Sequence changes in a minibinder against an N-acetyltransferase

The surface covered by this binder was mostly helical: a run of leucines and alanines mixed with glutamine, serine and tryptophan, with charged residues at its edges. It belonged to an N-acetyltransferase from Phyllobacteriaceae, and the binder was an 87-residue miniprotein. Every structure and outcome here was inferred from computational predictions, and none was measured.

The target sequence: MKLRPATAEDARLLFDWRNEPLTRAMSVSTEPVTWEAHLQWLSARLARPEPGLYICEDNGSARGMVRIDDDQISYSIDLNFRGKGAATRMLMLARHHFGPKRARIKRSNEASAKAAMKAGHTVEYIKD

The starting binder: NPPGGEHVSAKELFKAFKEAFKRYMLDPDKAFRKAVRKISKKYGKILKKYAKKGKDIKATEAYLQFLAELERAKRKAEKLRAAAGLQ

Computed backbone of the complex, before any changes:
Amino acid sequence: MKLRPATAEDARLLFDWRNEPLTRAMSVSTEPVTWEAHLQWLSARLARPEPGLYICEDNGSARGMVRIDDDQISYSIDLNFRGKGAATRMLMLARHHFGPKRARIKRSNEASAKAAMKAGHTVEYIKD
Amino acid sequence: NPPGGEHVSAKELFKAFKEAFKRYMLDPDKAFRKAVRKISKKYGKILKKYAKKGKDIKATEAYLQFLAELERAKRKAEKLRAAAGLQ
């Protein structure tokens, strides 16, 4: 398992993950995004000297995403890879590369909160 | 991520393109720098035109394609160096 910087070639993958209904339900922002808004976001993000956007790969397959914003971490796991400690392993890898971060997690998302705490990140609970 | 919080203009993307060119040209690999110049010449004309016309969505598409071509060129150059180092 490794983290690599996201590139423009990841645009469709990130879009599909962002708009996946379970991912949306667990995210701070639950609304779907249009393809055009996604590309605007991605281009602005990748134009930064430090984009802070990473793809988690395992056995040559993209399995999740990590986004670092100063002291905050956001992340998602591909639906077909969820469970089996995947989120914890990804978040431990992020801790190794970037240090401990703050994860804002909905109270109802106990699995995400446990994974973040096991990986050594701080959890900030938010309203569902 | 949320719509509306990440809007970027064609002029801003042309500026980002010029900064990306400068950063990629710092790479010590001569073959890669040649690829960077070729790719940047193609997309510089396109992005300058869209910046003048205020075509933000077209500029976004072109900028992302520019970055994708640079990444492909970088992977190709890294593969060629690895093959040469195995000889």

The binder made most of its contacts through its N-terminal loop and third helix. Each step mutated the best binder so far, which we'll call the parent.

The first step paired Pro3Tyr with Glu6Ser in the loop. Pro3 had no lasting contact, while Glu6 lay against target Trp41 and formed a salt bridge with target Arg48. The variant's predicted affinity sank far below the parent's. No reliable binding arrangement emerged. Serine could not replace that charge pairing, a plausible cause, though this step alone couldn't separate the mutations.

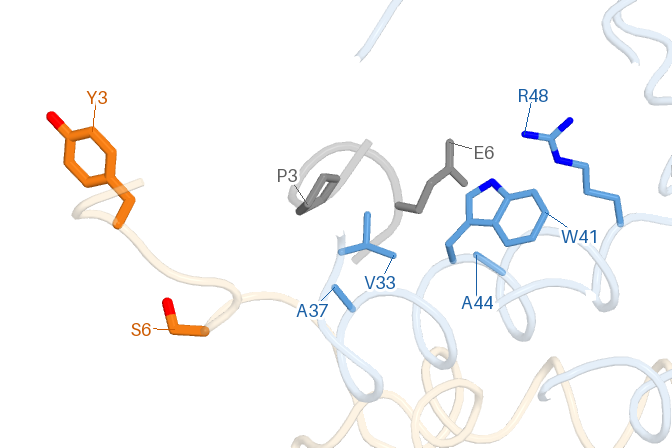
Pro3Tyr and Glu6Ser overlaid on the parent's pose, with old side chains gray, new ones orange, and target residues, including Trp41 and Arg48, blue. Throughout, dashed lines are the polar contacts of just the one model drawn; some don't hold up in repeat predictions, and the text doesn't count them.

Next came Val8Ile, at a loop residue that touched target Ala44 and made a backbone hydrogen bond to target Gln40. The expected effect on affinity was strongly beneficial, and this became the parent. Isoleucine kept both contacts. Its extra carbon may have filled the space better, but the contacts alone didn't explain so large a gain.

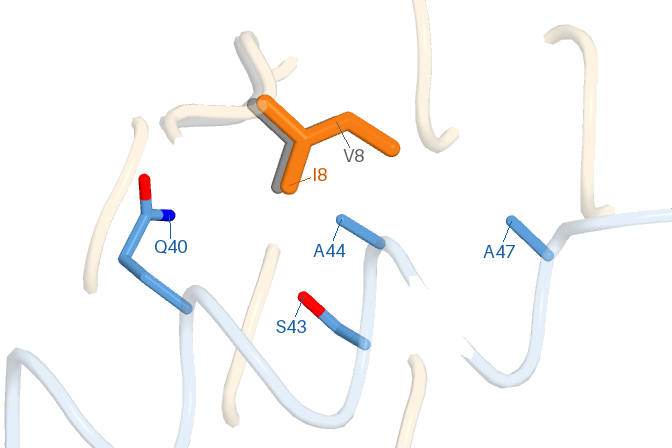
Val8Ile beside target Gln40, Ser43, Ala44 and Ala47.

Ile8Tyr then altered that same contact with target Ala44, together with Leu13His in the first helix, where leucine grazed target Ser43. With these introduced, binding was predicted to weaken greatly. The binder could not be placed with confidence. Tyrosine may have been too large, or histidine too polar for the leucine's position.

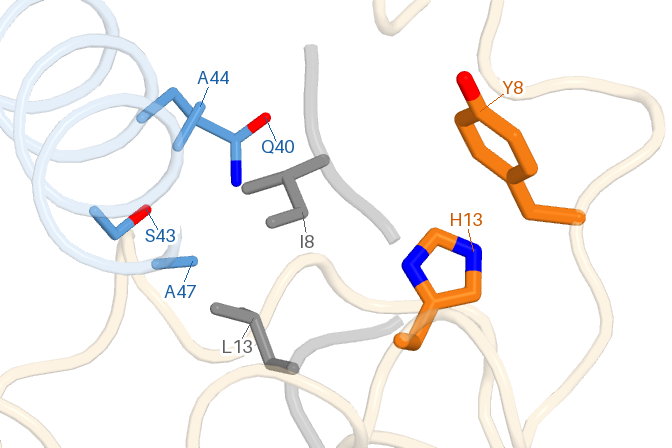
Ile8Tyr and Leu13His overlaid on the parent's pose, near target Gln40, Ser43 and Ala44.

Two changes were made to the third helix, Leu67Tyr and Arg72Leu. Leu67 had rested on target Leu46, and Arg72 had formed a salt bridge with target Glu9. The modelled outcome for binding was a steep decline, with no dependable pose. Lost charge pairing, added bulk or both could have been responsible.

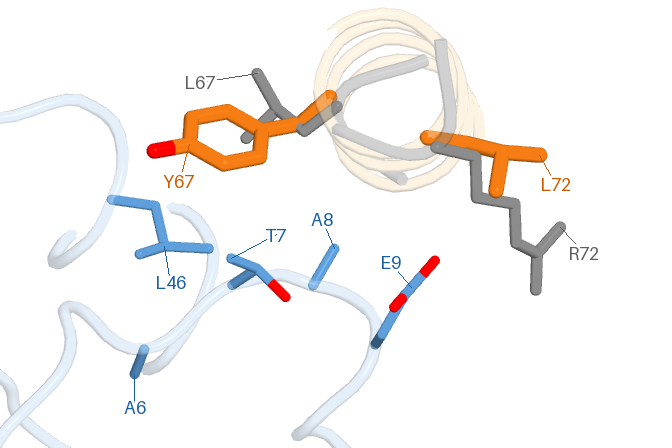
Leu67Tyr and Arg72Leu with target Thr7, Glu9 and Leu46.

Leu13Phe and Asp56Ala replaced residues that only brushed target Ser43 and Gln40, respectively. The pair sharply weakened predicted binding and left the binder's placement uncertain. Such faint contacts offered little explanation, so the cost may have arisen within the binder's own fold.

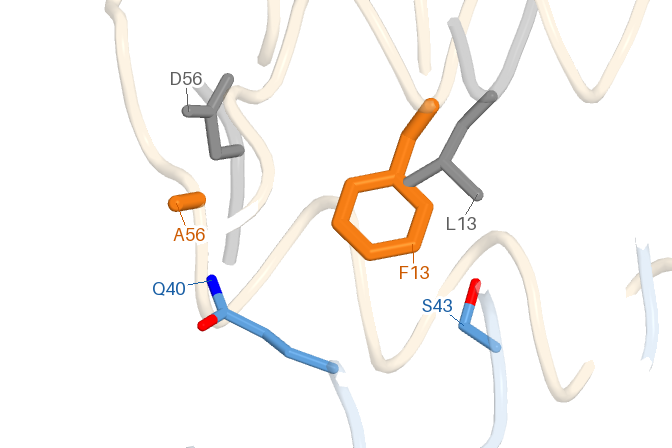
Leu13Phe and Asp56Ala near target Gln40 and Ser43.

The following step combined His7Ser with Leu67Tyr. His7 had hydrogen-bonded to target Gln40, and Leu67 had met target Leu46. With the parent as the baseline, the pair lowered computed affinity. Serine still touched Gln40 but lost the hydrogen bond. Tyrosine reached target Thr7 as well as Leu46, and binder Ile8 picked up target Ser43. These extra contacts apparently didn't offset the missing bond or an awkwardly fitting ring.

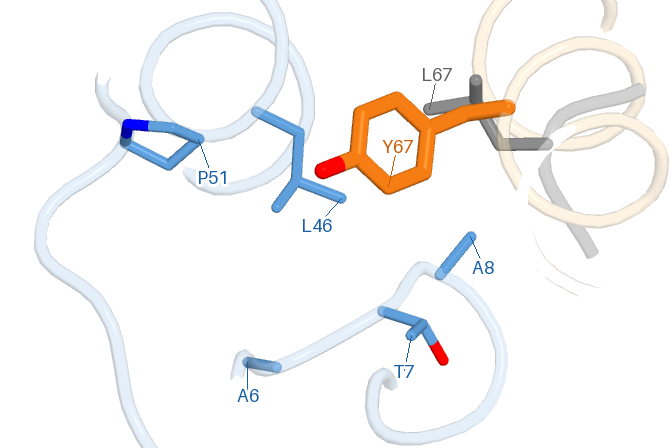
Leu67Tyr among target Thr7, Ala8, Leu46 and Pro51.

Gln65Glu changed a third-helix residue with no regular partner on the target. The variant's predicted affinity stayed level with the parent's, and the parent was kept. Glutamate also stayed off the target, which probably made its charge easy to tolerate. Elsewhere, binder Ile8 again touched target Ser43.

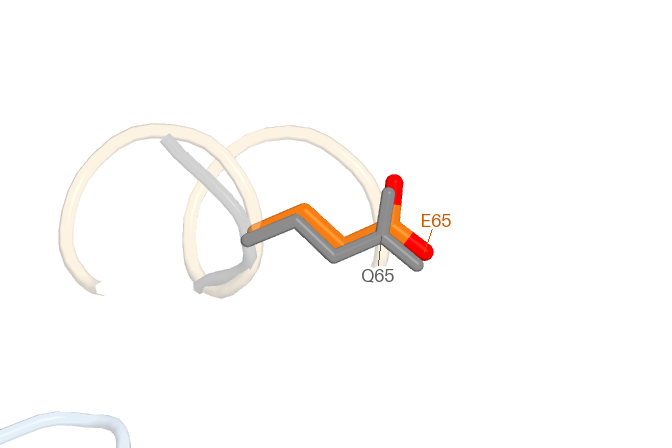
Gln65Glu, with no target residue close enough to draw.

Ala35Lys came with Thr60Ala. Ala35, in the second helix, had no sustained target contact, whereas Thr60, in the third, touched target Leu39 and hydrogen-bonded to target Gln40. The expected effect on affinity was beneficial, and both mutations joined the parent. Ala60 kept the Leu39 contact without the hydrogen bond, binder Glu61 also reached Leu39, and binder Arg72 lost its salt bridge to target Glu9. A smaller residue that favors helices may have helped this one settle against the target, though neither mutation was tested alone.

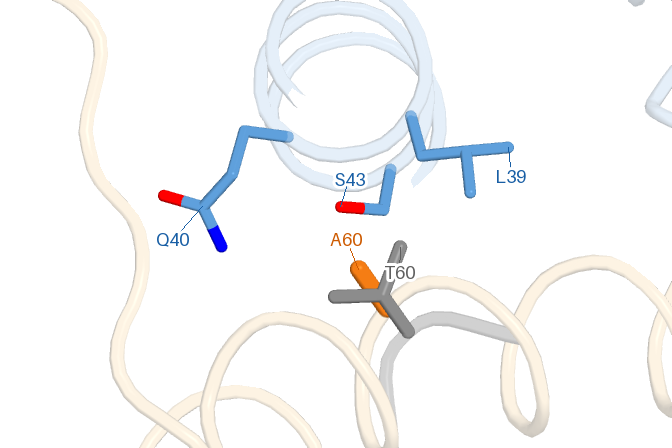
Thr60Ala facing target Leu39, Gln40 and Ser43.

Leu13Pro revisited the leucine that skimmed target Ser43. With proline introduced, binding was predicted to weaken. Pro13 had no steady contact, and the interface shifted. Binder Glu6 lost target Ala44 and Arg48, binder Ala60 traded target Leu39 for Gln40, and binder Asn1 and Ile8 added contacts with target Arg67 and Gln40. Proline lacks the backbone hydrogen used in helical bonding, so it may have disturbed the first helix and the preceding loop.

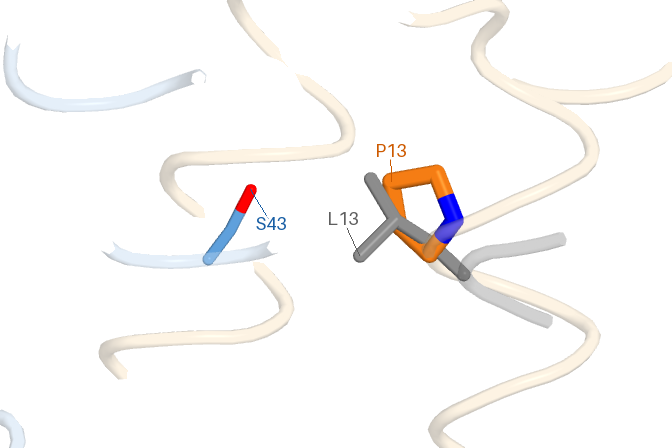
Leu13Pro near target Ser43.

Two changes followed, Asn1Asp and Asp56Met. Asn1 had hydrogen-bonded to target Arg67, while Asp56 scarcely reached target Gln40. The computed outcome for binding was a large decline, without a trustworthy pose. Aspartate might have seemed a natural partner for arginine, and the earlier contacts didn't explain the result.

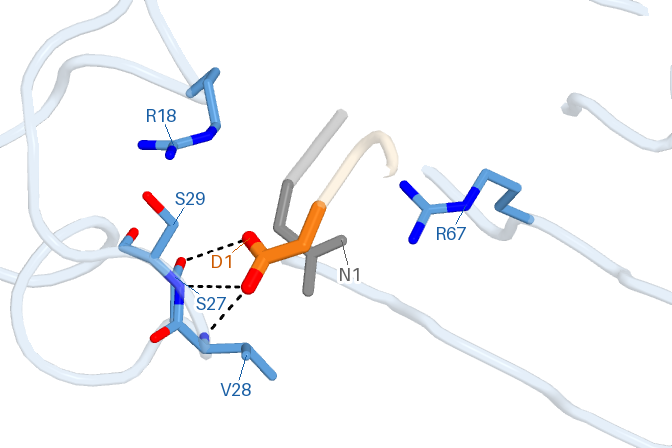
Asn1Asp with target Arg18, Ser29 and Arg67.

Pro3Tyr was then paired with Tyr63Trp. In this parent, Pro3 grazed target Trp41, and Tyr63 lay on target Ser43 and Ala47. The pair had essentially no effect on predicted binding and wasn't kept. Yet Tyr3 contacted target Arg18, Val33, His38 and Trp41, with a hydrogen bond to His38. Trp63 retained both partners and hydrogen-bonded to the Ser43 backbone. Binder His7 and Ala60 also gained contacts, while binder Leu64 lost target Ser43. A busier interface did not amount to a better one.

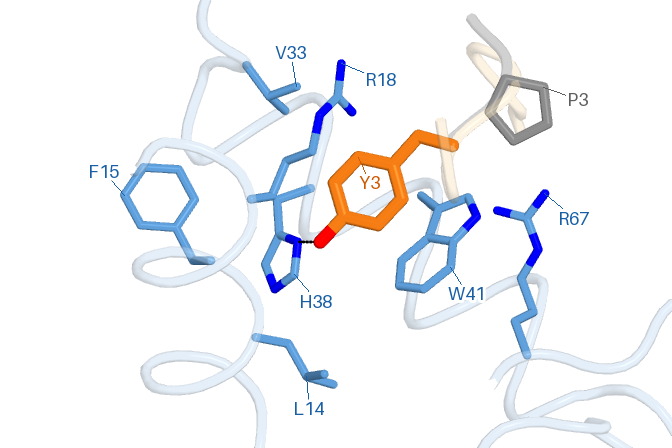
Pro3Tyr among target Arg18, Val33, His38 and Trp41.

His7Ser and Leu64Ser came next. His7 supplied a hydrogen bond to target Gln40, and Leu64 nestled among target Ala8, Leu39, Leu42 and Ser43. Relative to the parent, the pair greatly lowered modelled affinity, and no convincing complex formed. Small, polar serine was probably a poor substitute in that largely hydrophobic patch, although His7Ser may have contributed.

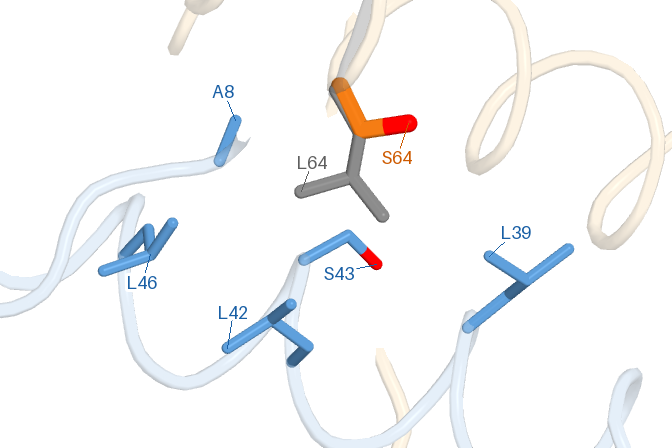
Leu64Ser overlaid on the parent's pose, with target Ala8, Leu39, Leu42 and Ser43.

Ile57His and Leu67Phe both put rings on the third helix, where Ile57 had touched target Glu36 and Gln40, and Leu67 target Leu46. The variant's predicted affinity fell far below the parent's. Both new residues kept those partners, and binder Arg72 regained its salt bridge to target Glu9. However, binder Ala60 lost target Leu39 and binder Tyr63 lost target Ser43, suggesting that one or both rings changed how the helix sat.

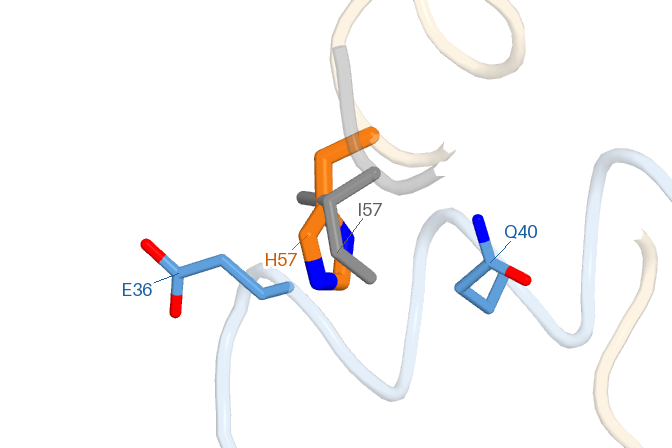
Ile57His beside target Glu36 and Gln40.

Pro3Tyr was then made alone, replacing the proline at the fringe of target Trp41. No appreciable effect on affinity was predicted, so the parent stood. Tyrosine again met target Arg18, Val33, His38 and Trp41 and hydrogen-bonded to His38, contacts that brought no evident benefit. This pointed to Glu6Ser as the likelier source of the first step's loss, although the parent had since changed.

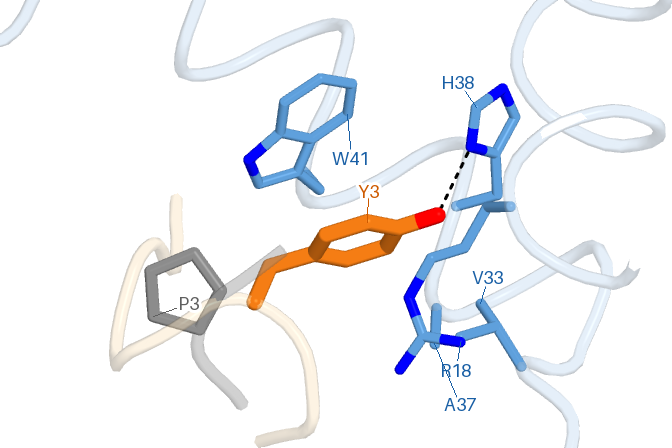
Pro3Tyr with target Arg18, Val33, Ala37, His38 and Trp41.

Ile8Trp and Ala60Lys enlarged two interface residues, the first in contact with target Gln40 and Ala44, the second with target Leu39. With both introduced, binding was expected to weaken severely. The prediction settled on no clear arrangement. Crowding at either position was plausible, as was the cost of burying lysine's charge.

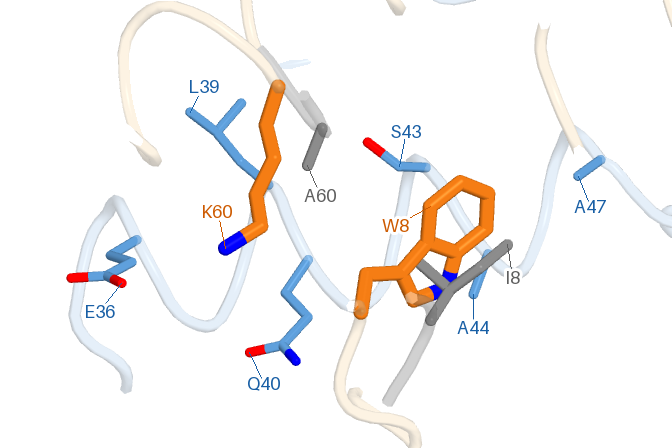
Ile8Trp and Ala60Lys near target Leu39, Gln40 and Ala44.

Another pair, Ile8His and Asp56Asn, changed that same loop residue and the aspartate that brushed target Gln40. The modelled outcome for binding was little change, and the parent remained. His8 kept target Ala44, but both it and binder His7 lost their hydrogen bonds to Gln40. Binder His7 and Ala60 now packed against Gln40, and binder Leu13 against target Ser43, while binder Ala16 lost target Ala47. The gains and losses may have balanced.

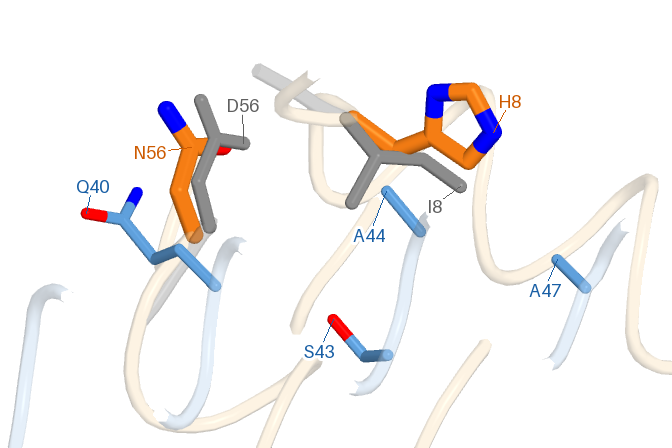
Ile8His and Asp56Asn with target Gln40, Ser43, Ala44 and Ala47.

Pro3Leu again replaced the proline that lightly touched target Trp41. It left predicted binding about the same and wasn't carried forward. Leucine found no lasting partner, consistent with this position contributing little.

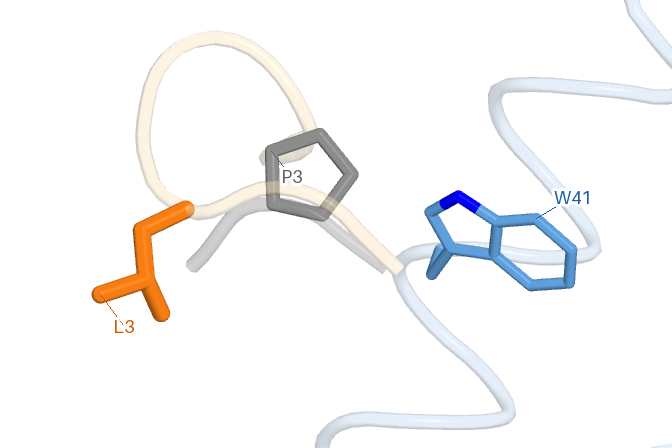
Pro3Leu near target Trp41.

Pro2Met and Arg72Lys altered residues with only glancing contacts, to target Trp41 and Glu9 respectively. Against the parent, the pair kept computed affinity at baseline and wasn't adopted. Methionine had no consistent contact, while lysine preserved the positive charge and lay against Glu9. Both changes were probably too peripheral to matter much.

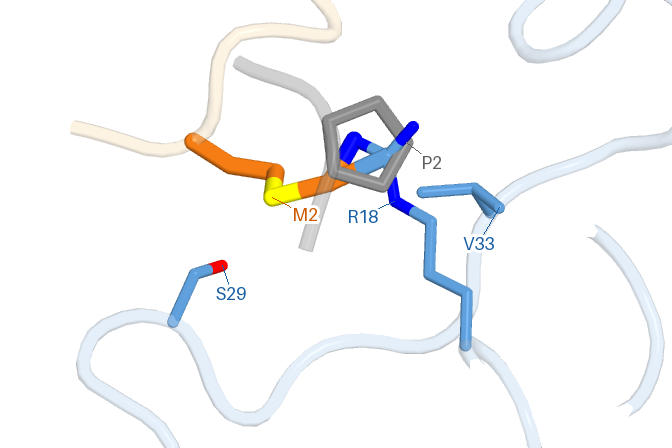
Pro2Met, with the parent overlaid on the new pose, near target Arg18, Ser29 and Val33.

Ala60Arg replaced the small side chain resting on target Leu39. The variant's predicted affinity dropped far below the parent's, and the binder had no reliable placement. Here the loss belonged to a single mutation. Together with the threonine, alanine and lysine variants, it suggested that this position had little room for a long, charged side chain.

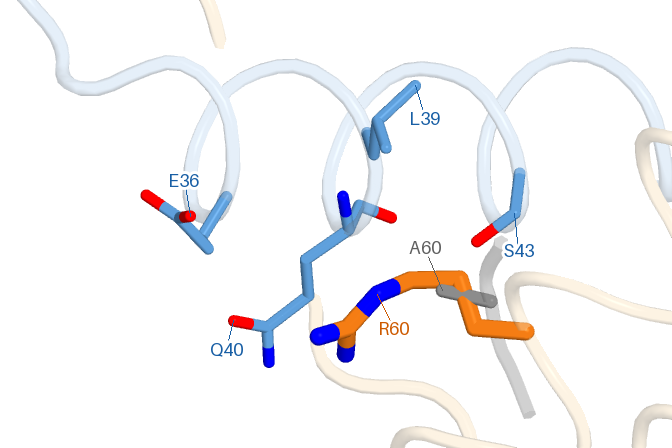
Ala60Arg facing target Glu36, Leu39, Gln40 and Ser43.

The best design overall carried Val8Ile, Ala35Lys and Thr60Ala. Its predicted binding was far better than the starting binder's, and its interface was modelled with confidence.

Its sequence: NPPGGEHISAKELFKAFKEAFKRYMLDPDKAFRKKVRKISKKYGKILKKYAKKGKDIKAAEAYLQFLAELERAKRKAEKLRAAAGLQ

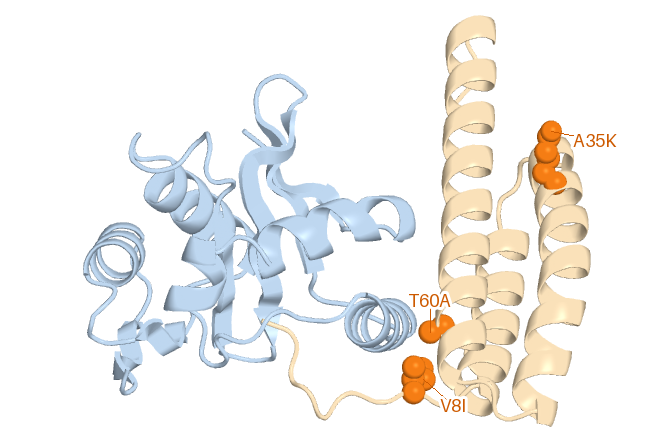
The final complex, with the target pale blue, the binder pale orange and the side chains that differ from the start as orange spheres.

So what did this target want from a binder? Along the third helix, the predictions favored compact hydrophobic side chains: Ile57 against target Glu36 and Gln40, Ala60 against target Leu39, Leu64 in the patch around target Leu39 and Leu42, and Leu67 against target Leu46. An aromatic residue at binder position 63 covered target Ser43 and Ala47, and binder Arg75, never varied, paired with target Glu9. In the loop, they favored Ile8 over valine beside target Ala44, His7 hydrogen-bonding to target Gln40, and an acidic residue at position 6 facing target Arg48.

The predictions argued most directly against arginine at binder position 60 and proline at 13, where leucine was best left in place. With less certainty, because the mutations came in pairs, they disfavored tyrosine or tryptophan at 8, rings at 57 and 67, and serine at 6, 7 or 64. Extra contacts from position 3 brought no predicted gain, and a close fit along the target's helix appeared to matter more.